Designing a minibinder against a DUF1579 family protein

The target is a DUF1579 family protein from Alphaproteobacteria.

Target sequence: MFRSAAALAALALTAGAAHAQAPAASPCQGPEDRQMDFWVGDWDLEFDNPNGTVGRATNRITRDEFGDCVIAEHFEQTDIGYVGASWSVYDPQTGQWRQTWVDNAGTPFFLVGGPVEGQPHIFELRTTEPRGAQTPAMRRMIWEQVTEDSLVWRWQTEQADGSWADAWVRRYRRRG

Starting binder: GEEATLVGMIVIPDPDHNRVLVIWLVEIEPDDGSDPFYRITIWYFDFDDQAYTKVDEIDLPKN

The predicted pose of the binder on its target:
Amino acid sequence: MFRSAAALAALALTAGAAHAQAPAASPCQGPEDRQMDFWVGDWDLEFDNPNGTVGRATNRITRDEFGDCVIAEHFEQTDIGYVGASWSVYDPQTGQWRQTWVDNAGTPFFLVGGPVEGQPHIFELRTTEPRGAQTPAMRRMIWEQVTEDSLVWRWQTEQADGSWADAWVRRYRRRG
Amino acid sequence: GEEATLVGMIVIPDPDHNRVLVIWLVEIEPDDGSDPFYRITIWYFDFDDQAYTKVDEIDLPKN
Repeated sequence: MFRSAAALAALALTAGAAHAQAPAASPCQGPEDRQMDFWVGDWDLEFDNPNGTVGRATNRITRDEFGDCVIAEHFEQTDIGYVGASWSVYDPQTGQWRQTWVDNAGTPFFLVGGPVEGQPHIFELRTTEPRGAQTPAMRRMIWEQVTEDSLVWRWQTEQADGSWADAWVRRYRRRG
Repeated sequence: GEEATLVGMIVIPDPDHNRVLVIWLVEIEPDDGSDPFYRITIWYFDFDDQAYTKVDEIDLPKN
């Protein structure tokens, strides 16, 4: 004489509480993250060739799919078959902007910098090590003379006396 | 100053030195009234330095 009791198991509804992460500030929302916004856009570039003619290139600067954290660059100078890309991000741990540059010549650069102290509207990135096969030297990018529709970009080489000489000057005009 | 008009361009890769050889053919119109001529200039563009270095220059008459 045996009793079978099918006990109805109590349904414990474990509502999986969606524990959203407590609202932290969204990443890359500080004022420093906006310091390169002047560069975002589609640009036509002009520069002086050493033969006395005007050279031309294009640069497309976007925020990429990583939200607002990364500024992506696609550069083209088709007359010499040169194409490059970069990603620039503000690093709050060091207080510096960091850029990684790569191109179809296999020429990577790593640069750090930010706004120039006491010189508003000048932005600077320096290579993290000397560059150049024949005469290694520190190099830097300078963005200056920034307006809504234009800027001047300089690639410069550090001289023995600590001054900087232009190697390349590109004039940006915002497209359209 | 004189006027320079680009006529042609040849780019020759030199990957062992991370550079290209750039050859420009330019027509020069002097501002002193002398006859126009061709100038061929030959440069390296060094990708590490991001700069041109001149190799040679040759002026040729158009005839």

Nothing here is measured in a lab: every structure and outcome is a computed prediction.

1. Q: The binder's Q50, on strand 4, hydrogen-bonds to target Y82 and rests against target W155. What happens to predicted binding with Q to W at position 50? A: It improves. Tryptophan keeps the hydrogen bond and packs against the target's Y82, W101, F109, M141, W153 and W155, probably filling this aromatic pocket better than glutamine. This variant becomes the parent sequence, on which further mutations are made.

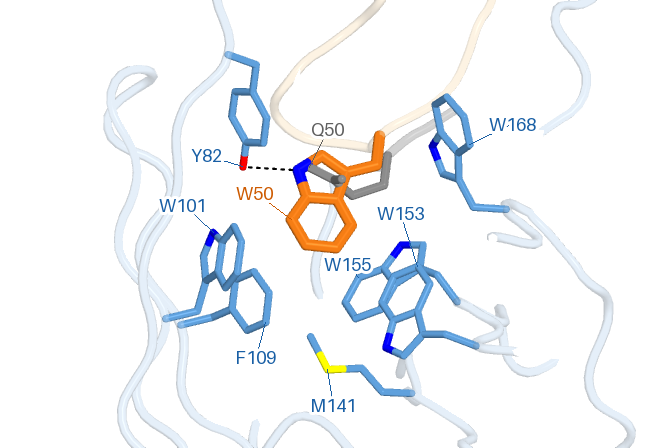
Q to W at position 50 near target Y82, W101 and W155, with the old side chain gray, the new orange and target residues blue. In every panel, a dashed line is a polar contact in that particular model; only those that persist from model to model count as bonds in the text.

2. Q: The binder's F45 (strand 3) contacts target I80 and W168, loop residue D48 grazes the target, and W50 fills the pocket. Is predicted binding weaker or stronger with F to L at position 45, D to F at 48 and W to I at 50? A: Weaker, so the parent stays. F48 gains target T107 and G132, but L45 hardly reaches its partners and I50 contacts only target W155 and W168. Lost aromatic packing may outweigh the gain.

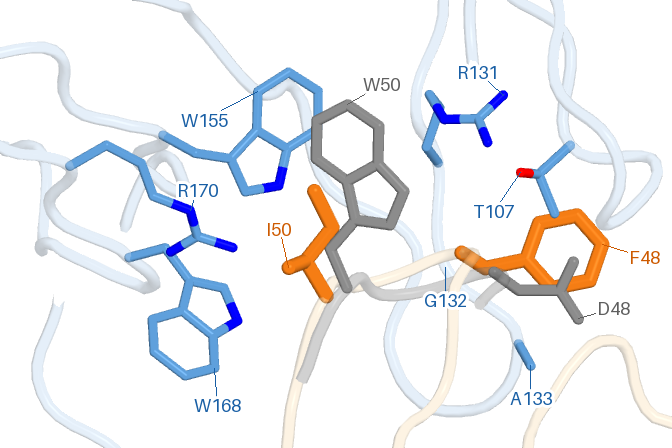
W to I at position 50 and D to F at 48, near target T107, G132, W155 and W168.

3. Q: The binder's M9 (strand 1) meets target D79, F45 meets I80 and W168, and loop residue F47 meets Y82 and A105. Should M to R at position 9, F to I at 45 and F to R at 47 be avoided? A: Yes, predicted binding drops sharply, and they are discarded. The binder cannot be placed reliably, so its new contacts are unknown. Trading two aromatic rings for a smaller side chain and a charge plausibly disrupts hydrophobic packing.

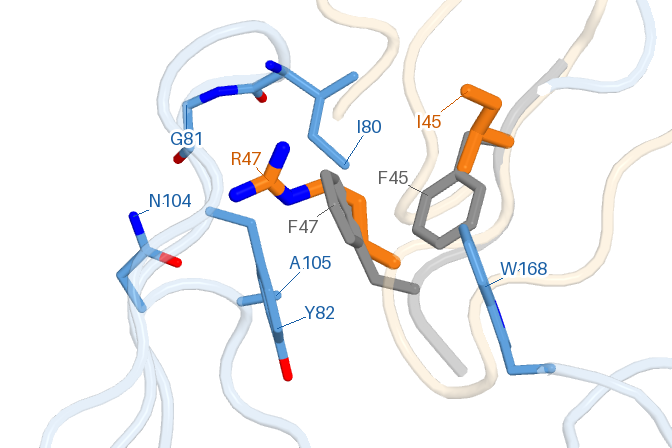
F to R at position 47 and F to I at 45, overlaid on the parent's pose near target I80, Y82 and A105.

4. Q: The binder's L6 (strand 1) brushes target N51 and T53, while W50 occupies the pocket. True or false: L to E at position 6 with W to N at 50 is predicted to favor binding. A: True, and both carry forward. E6 lies against target T53, and N50 hydrogen-bonds to target W168. These contacts may compensate, but do not readily explain a gain despite vacating the pocket.

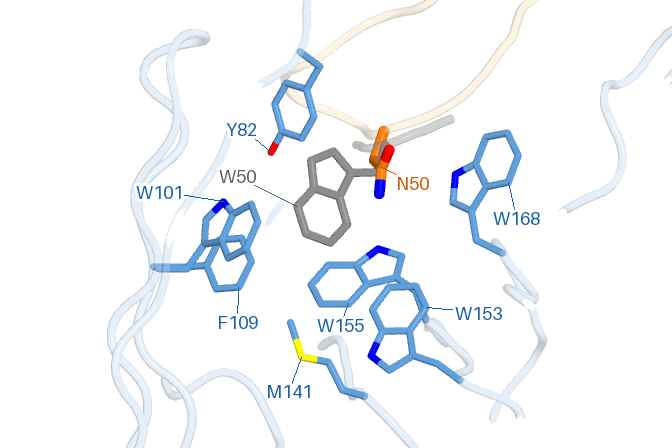
W to N at position 50, near target Y82, W155 and W168.

5. Q: The binder's W43 (strand 3) rests on target P50, and F47 on target Y82 and A105. Would W to Y at position 43 and F to Y at 47 hurt the predicted grip? A: No, they improve it and join the parent. Both rings keep their partners, Y47 adds a hydrogen bond to target I80's backbone, and the binder's T41 gains one to target N51. Adding polar bonds while keeping ring packing probably helps.

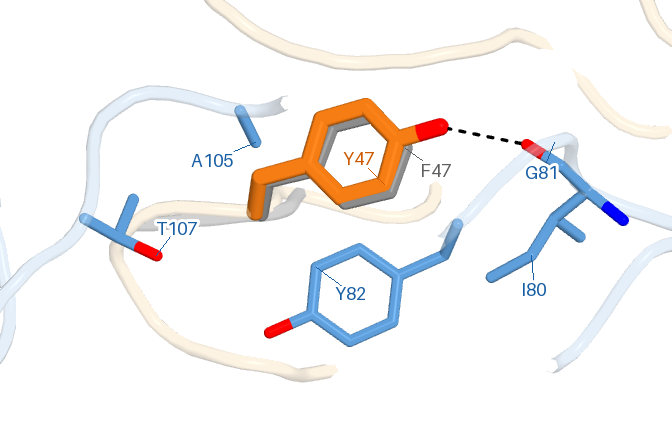
F to Y at position 47, near target I80, Y82 and A105.

6. Q: The binder's M9 touches target D79, V20 (strand 2) has no stable partner, and Y47 bonds to target I80. Good or bad for predicted binding: M to A at position 9, V to I at 20 and Y to M at 47? A: Bad, so the parent stands. A9 and I20 make only glancing contacts. M47 still packs and gains a backbone bond to target R131, but loses the bond to I80, one possible cause.

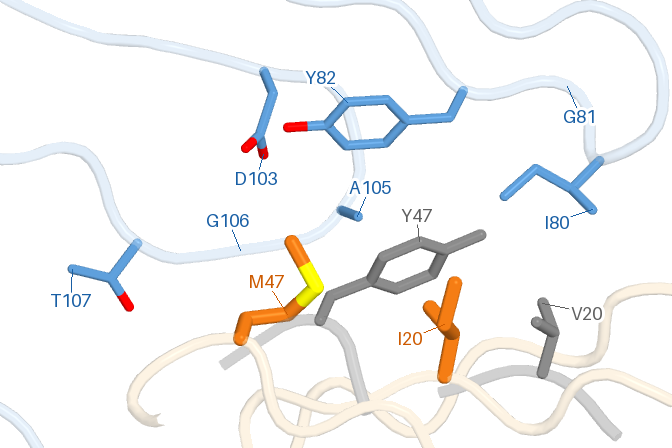
Y to M at position 47 and V to I at 20, near target I80, Y82 and A105.

7. Q: The binder's V11 (strand 1) contacts target I80, V22 (strand 2) skims it, and Y52 (strand 4) lies against target P50 and W168. What happens to predicted binding with V to F at position 11, V to A at 22 and Y to L at 52? A: It gets much weaker, and none is kept. F11 and L52 retain their partners, while A22 loses touch. The binder's W24 also leaves target N49 and N51, suggesting a disturbed fit.

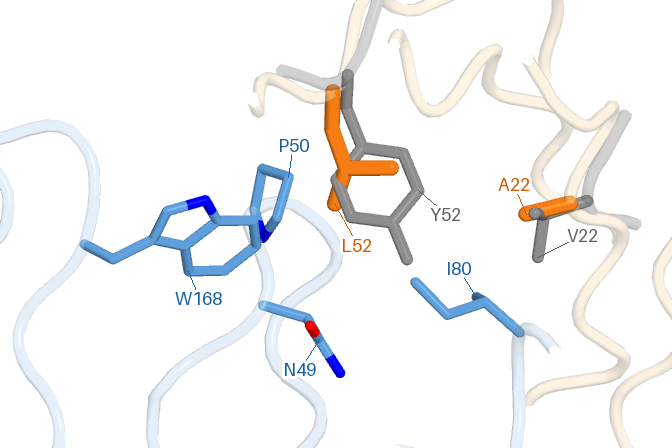
Y to L at position 52 and V to A at 22, near target P50, I80 and W168.

8. Q: The binder's T41 (strand 3) hydrogen-bonds to target N51. Is predicted binding weaker or stronger with T to Y at position 41? A: Far weaker, so threonine stays. Tyrosine packs against target P50 and N51 but loses the bond. This spot seems to suit a short polar side chain better than a bulky ring.

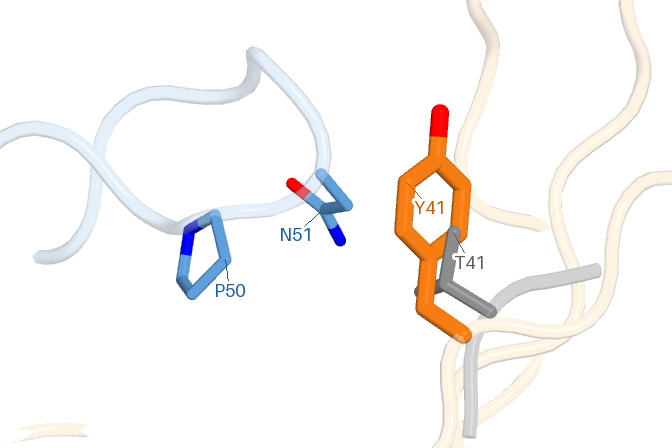
T to Y at position 41, beside target P50 and N51.

9. Q: The binder's A4 (strand 1) sits on target G52, N18 (strand 2) bonds to target A105's backbone, and Y43 covers target P50. Should A to T at position 4, N to Y at 18 and Y to V at 43 be avoided? A: Yes, predicted binding falls steeply, and the parent is retained. T4 adds target T53 and V43 still meets P50, but the hydrogen bonds from binder positions 18 and 41 vanish, which may explain the fall.

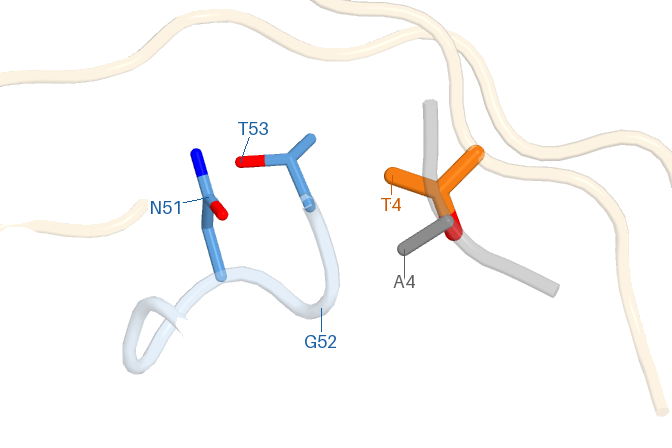
A to T at position 4, near target N51, G52 and T53.

10. Q: The binder's F45 contacts target I80 and W168, D48 contacts A133, and Y52 contacts P50 and W168. True or false: F to M at position 45, D to L at 48 and Y to W at 52 are predicted to favor binding. A: False; they disfavor it and are dropped. L48 shifts to target T107, M45 loses I80, and W52 loses W168. Thinner coverage of these hydrophobic target residues may be responsible.

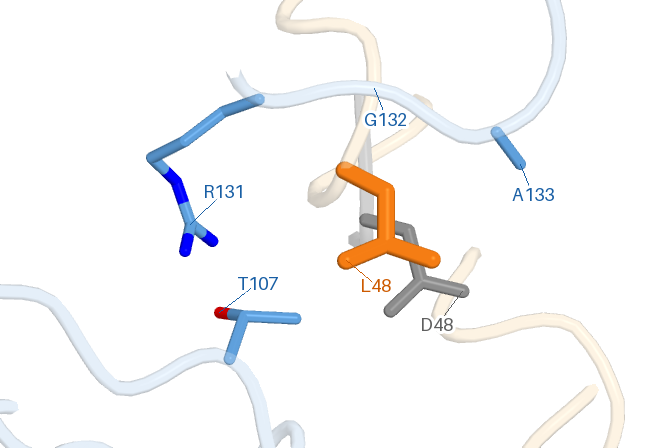
D to L at position 48, near target T107 and A133.

11. Q: The binder's M9 touches target D79, D48 touches target A133, and N50 bonds through its backbone to target W168. Would M to Q at position 9, D to S at 48 and N to W at 50 hurt the predicted grip? A: No, they strengthen it, giving a new parent. Q9 hydrogen-bonds to D79 and S48 to A133's backbone. W50 refills the pocket and bonds to target Y82 while keeping the W168 bond. All three may contribute.

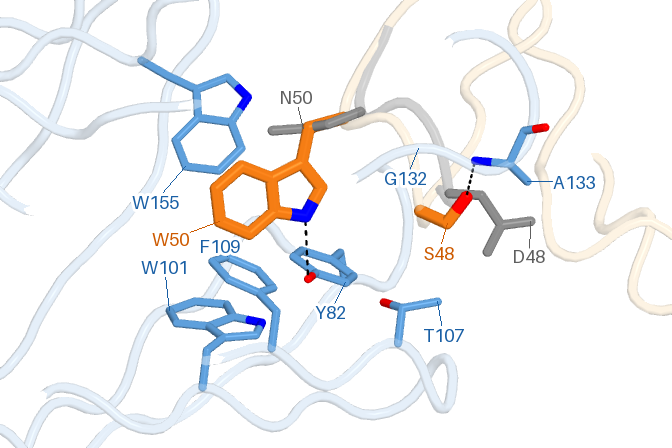
N to W at position 50 and D to S at 48, near target Y82, W101, A133 and W155.

12. Q: The binder's Y43 rests on target P50. Good or bad for predicted binding: Y to V at position 43 alone? A: Very bad, so tyrosine remains. Valine still touches P50, but the binder's T41 and Y47 lose their hydrogen bonds to the target. The ring probably covers the proline better and steadies nearby contacts. This mutation may also account for much of variant 9's loss.

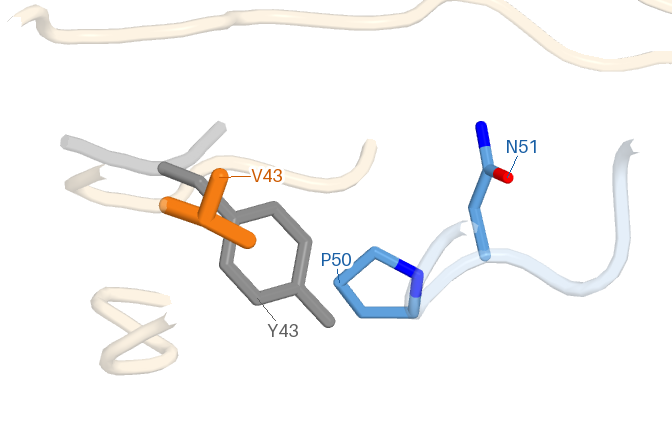
Y to V at position 43, beside target P50 and N51.

13. Q: The binder's E6 meets target T53, F45 meets target I80, and loop residue D49 hydrogen-bonds to the backbone of target A133, Q134 and T135. What happens to predicted binding with E to I at position 6, F to L at 45 and D to N at 49? A: It weakens greatly, leaving the parent unchanged. I6 keeps T53, L45 scarcely reaches I80, and N49 gives up those loop bonds for a backbone bond to target W155. Aspartate's charge may suit the loop's backbone NH groups better.

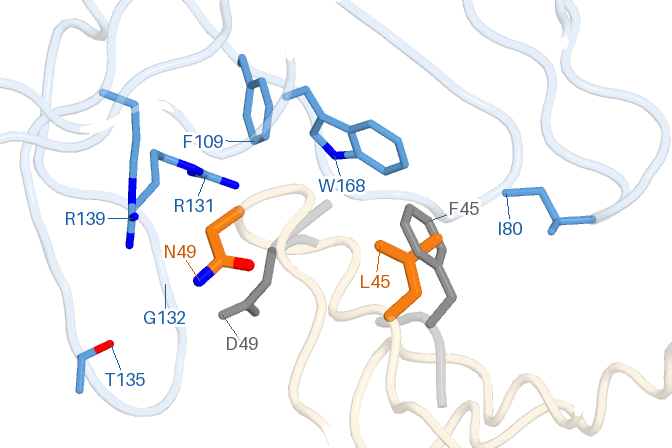
D to N at position 49 and F to L at 45, near target I80, G132, T135 and R139.

14. Q: The binder's A4 sits on target G52, and V11 grazes target D79 and I80. Is predicted binding weaker or stronger with A to N at position 4 and V to I at 11? A: Weaker, and neither is kept. N4 bonds to target N51's backbone and I11 packs against I80, but the binder's W50 and Y52 lose contacts with target W168, perhaps because the binder shifts.

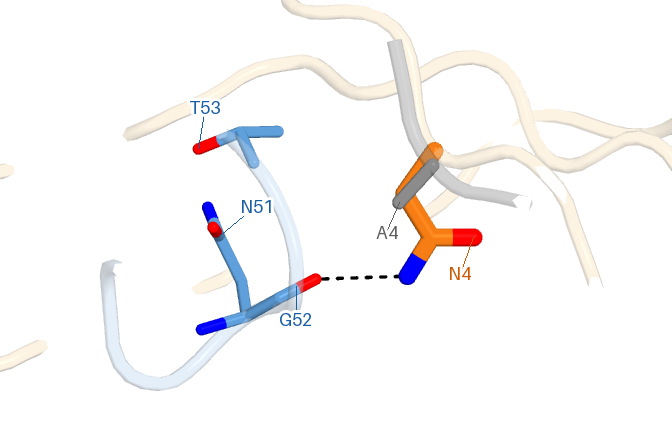
A to N at position 4, near target N51 and G52.

15. Q: The binder's V26 (strand 2) contacts target T53, F45 contacts I80, and S48 touches T107 and bonds to A133. Should V to Q at position 26, F to M at 45 and S to D at 48 be avoided? A: Yes, predicted binding drops heavily, so the parent holds. Q26 bonds to target N51 and D48 to target R131, but M45 only skims I80 and position 48 loses both former partners. The new bonds apparently cannot compensate.

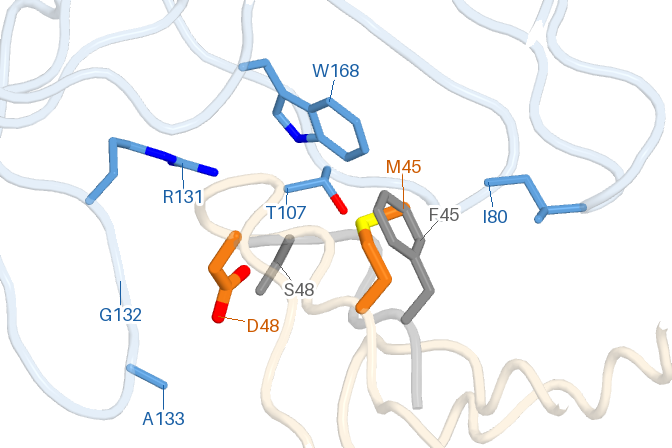
S to D at position 48 and F to M at 45, near target I80, T107, R131 and A133.

16. Q: The binder's A4 and E6 rest on target G52 and T53. True or false: A to N at position 4 with E to Q at 6 is predicted to favor binding. A: False; it disfavors binding and is discarded. N4 again bonds to target N51, Q6 hardly touches T53, and the binder's W50 again loses its bond to target W168. Sharing this loss with variant 14 casts suspicion on N4, though it is never tested alone.

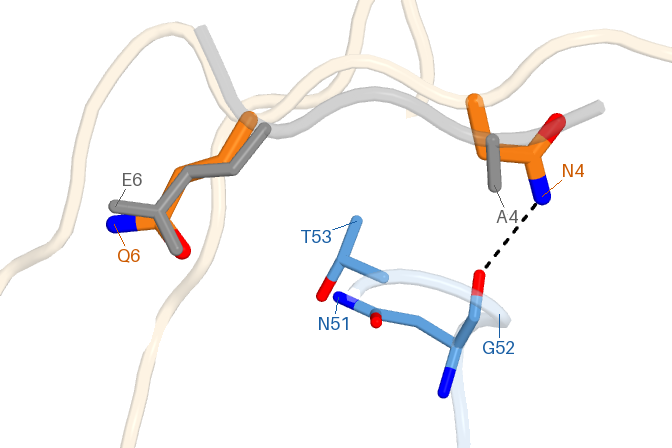
A to N at position 4 and E to Q at 6, near target N51, G52 and T53.

The best design is variant 11, with a confidently modelled interface and far better predicted binding than the start. It carries E6, Q9, Y43, Y47, S48 and W50.

Final binder: GEEATEVGQIVIPDPDHNRVLVIWLVEIEPDDGSDPFYRITIYYFDYSDWAYTKVDEIDLPKN

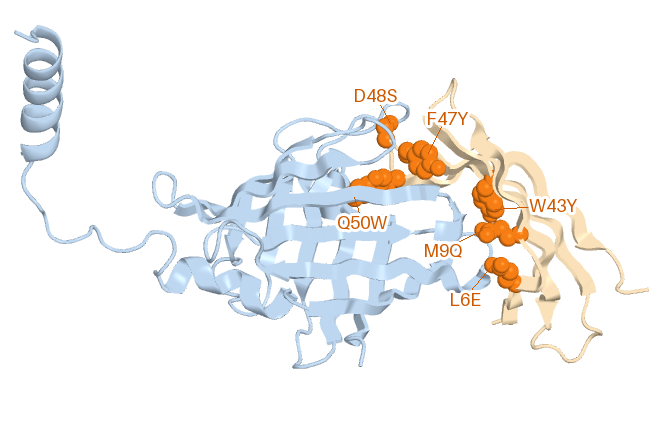
The final complex, with the target pale blue, the binder pale orange and side chains that differ from the start as orange spheres.

For this target, the predictions favor tryptophan at binder position 50 in the aromatic pocket, although asparagine also appears in an improved variant. They favor tyrosine at 43 over target P50, and threonine at 41 bonding to target N51. These three positions have single-mutation evidence.

Combined mutations suggest keeping the binder's F45 and Y47 around target I80, and Y52 against target P50 and W168. They also favor polar side chains at binder positions 9, 18, 48 and 49: glutamine for target D79, asparagine for A105's backbone, and serine and aspartate for the A133 to T135 loop.

The predictions argue against a bulky ring at binder position 41 and valine at 43. More tentatively, they discourage replacing F45, Y52 or D49, enlarging A4, or trading established packing for an extra hydrogen bond.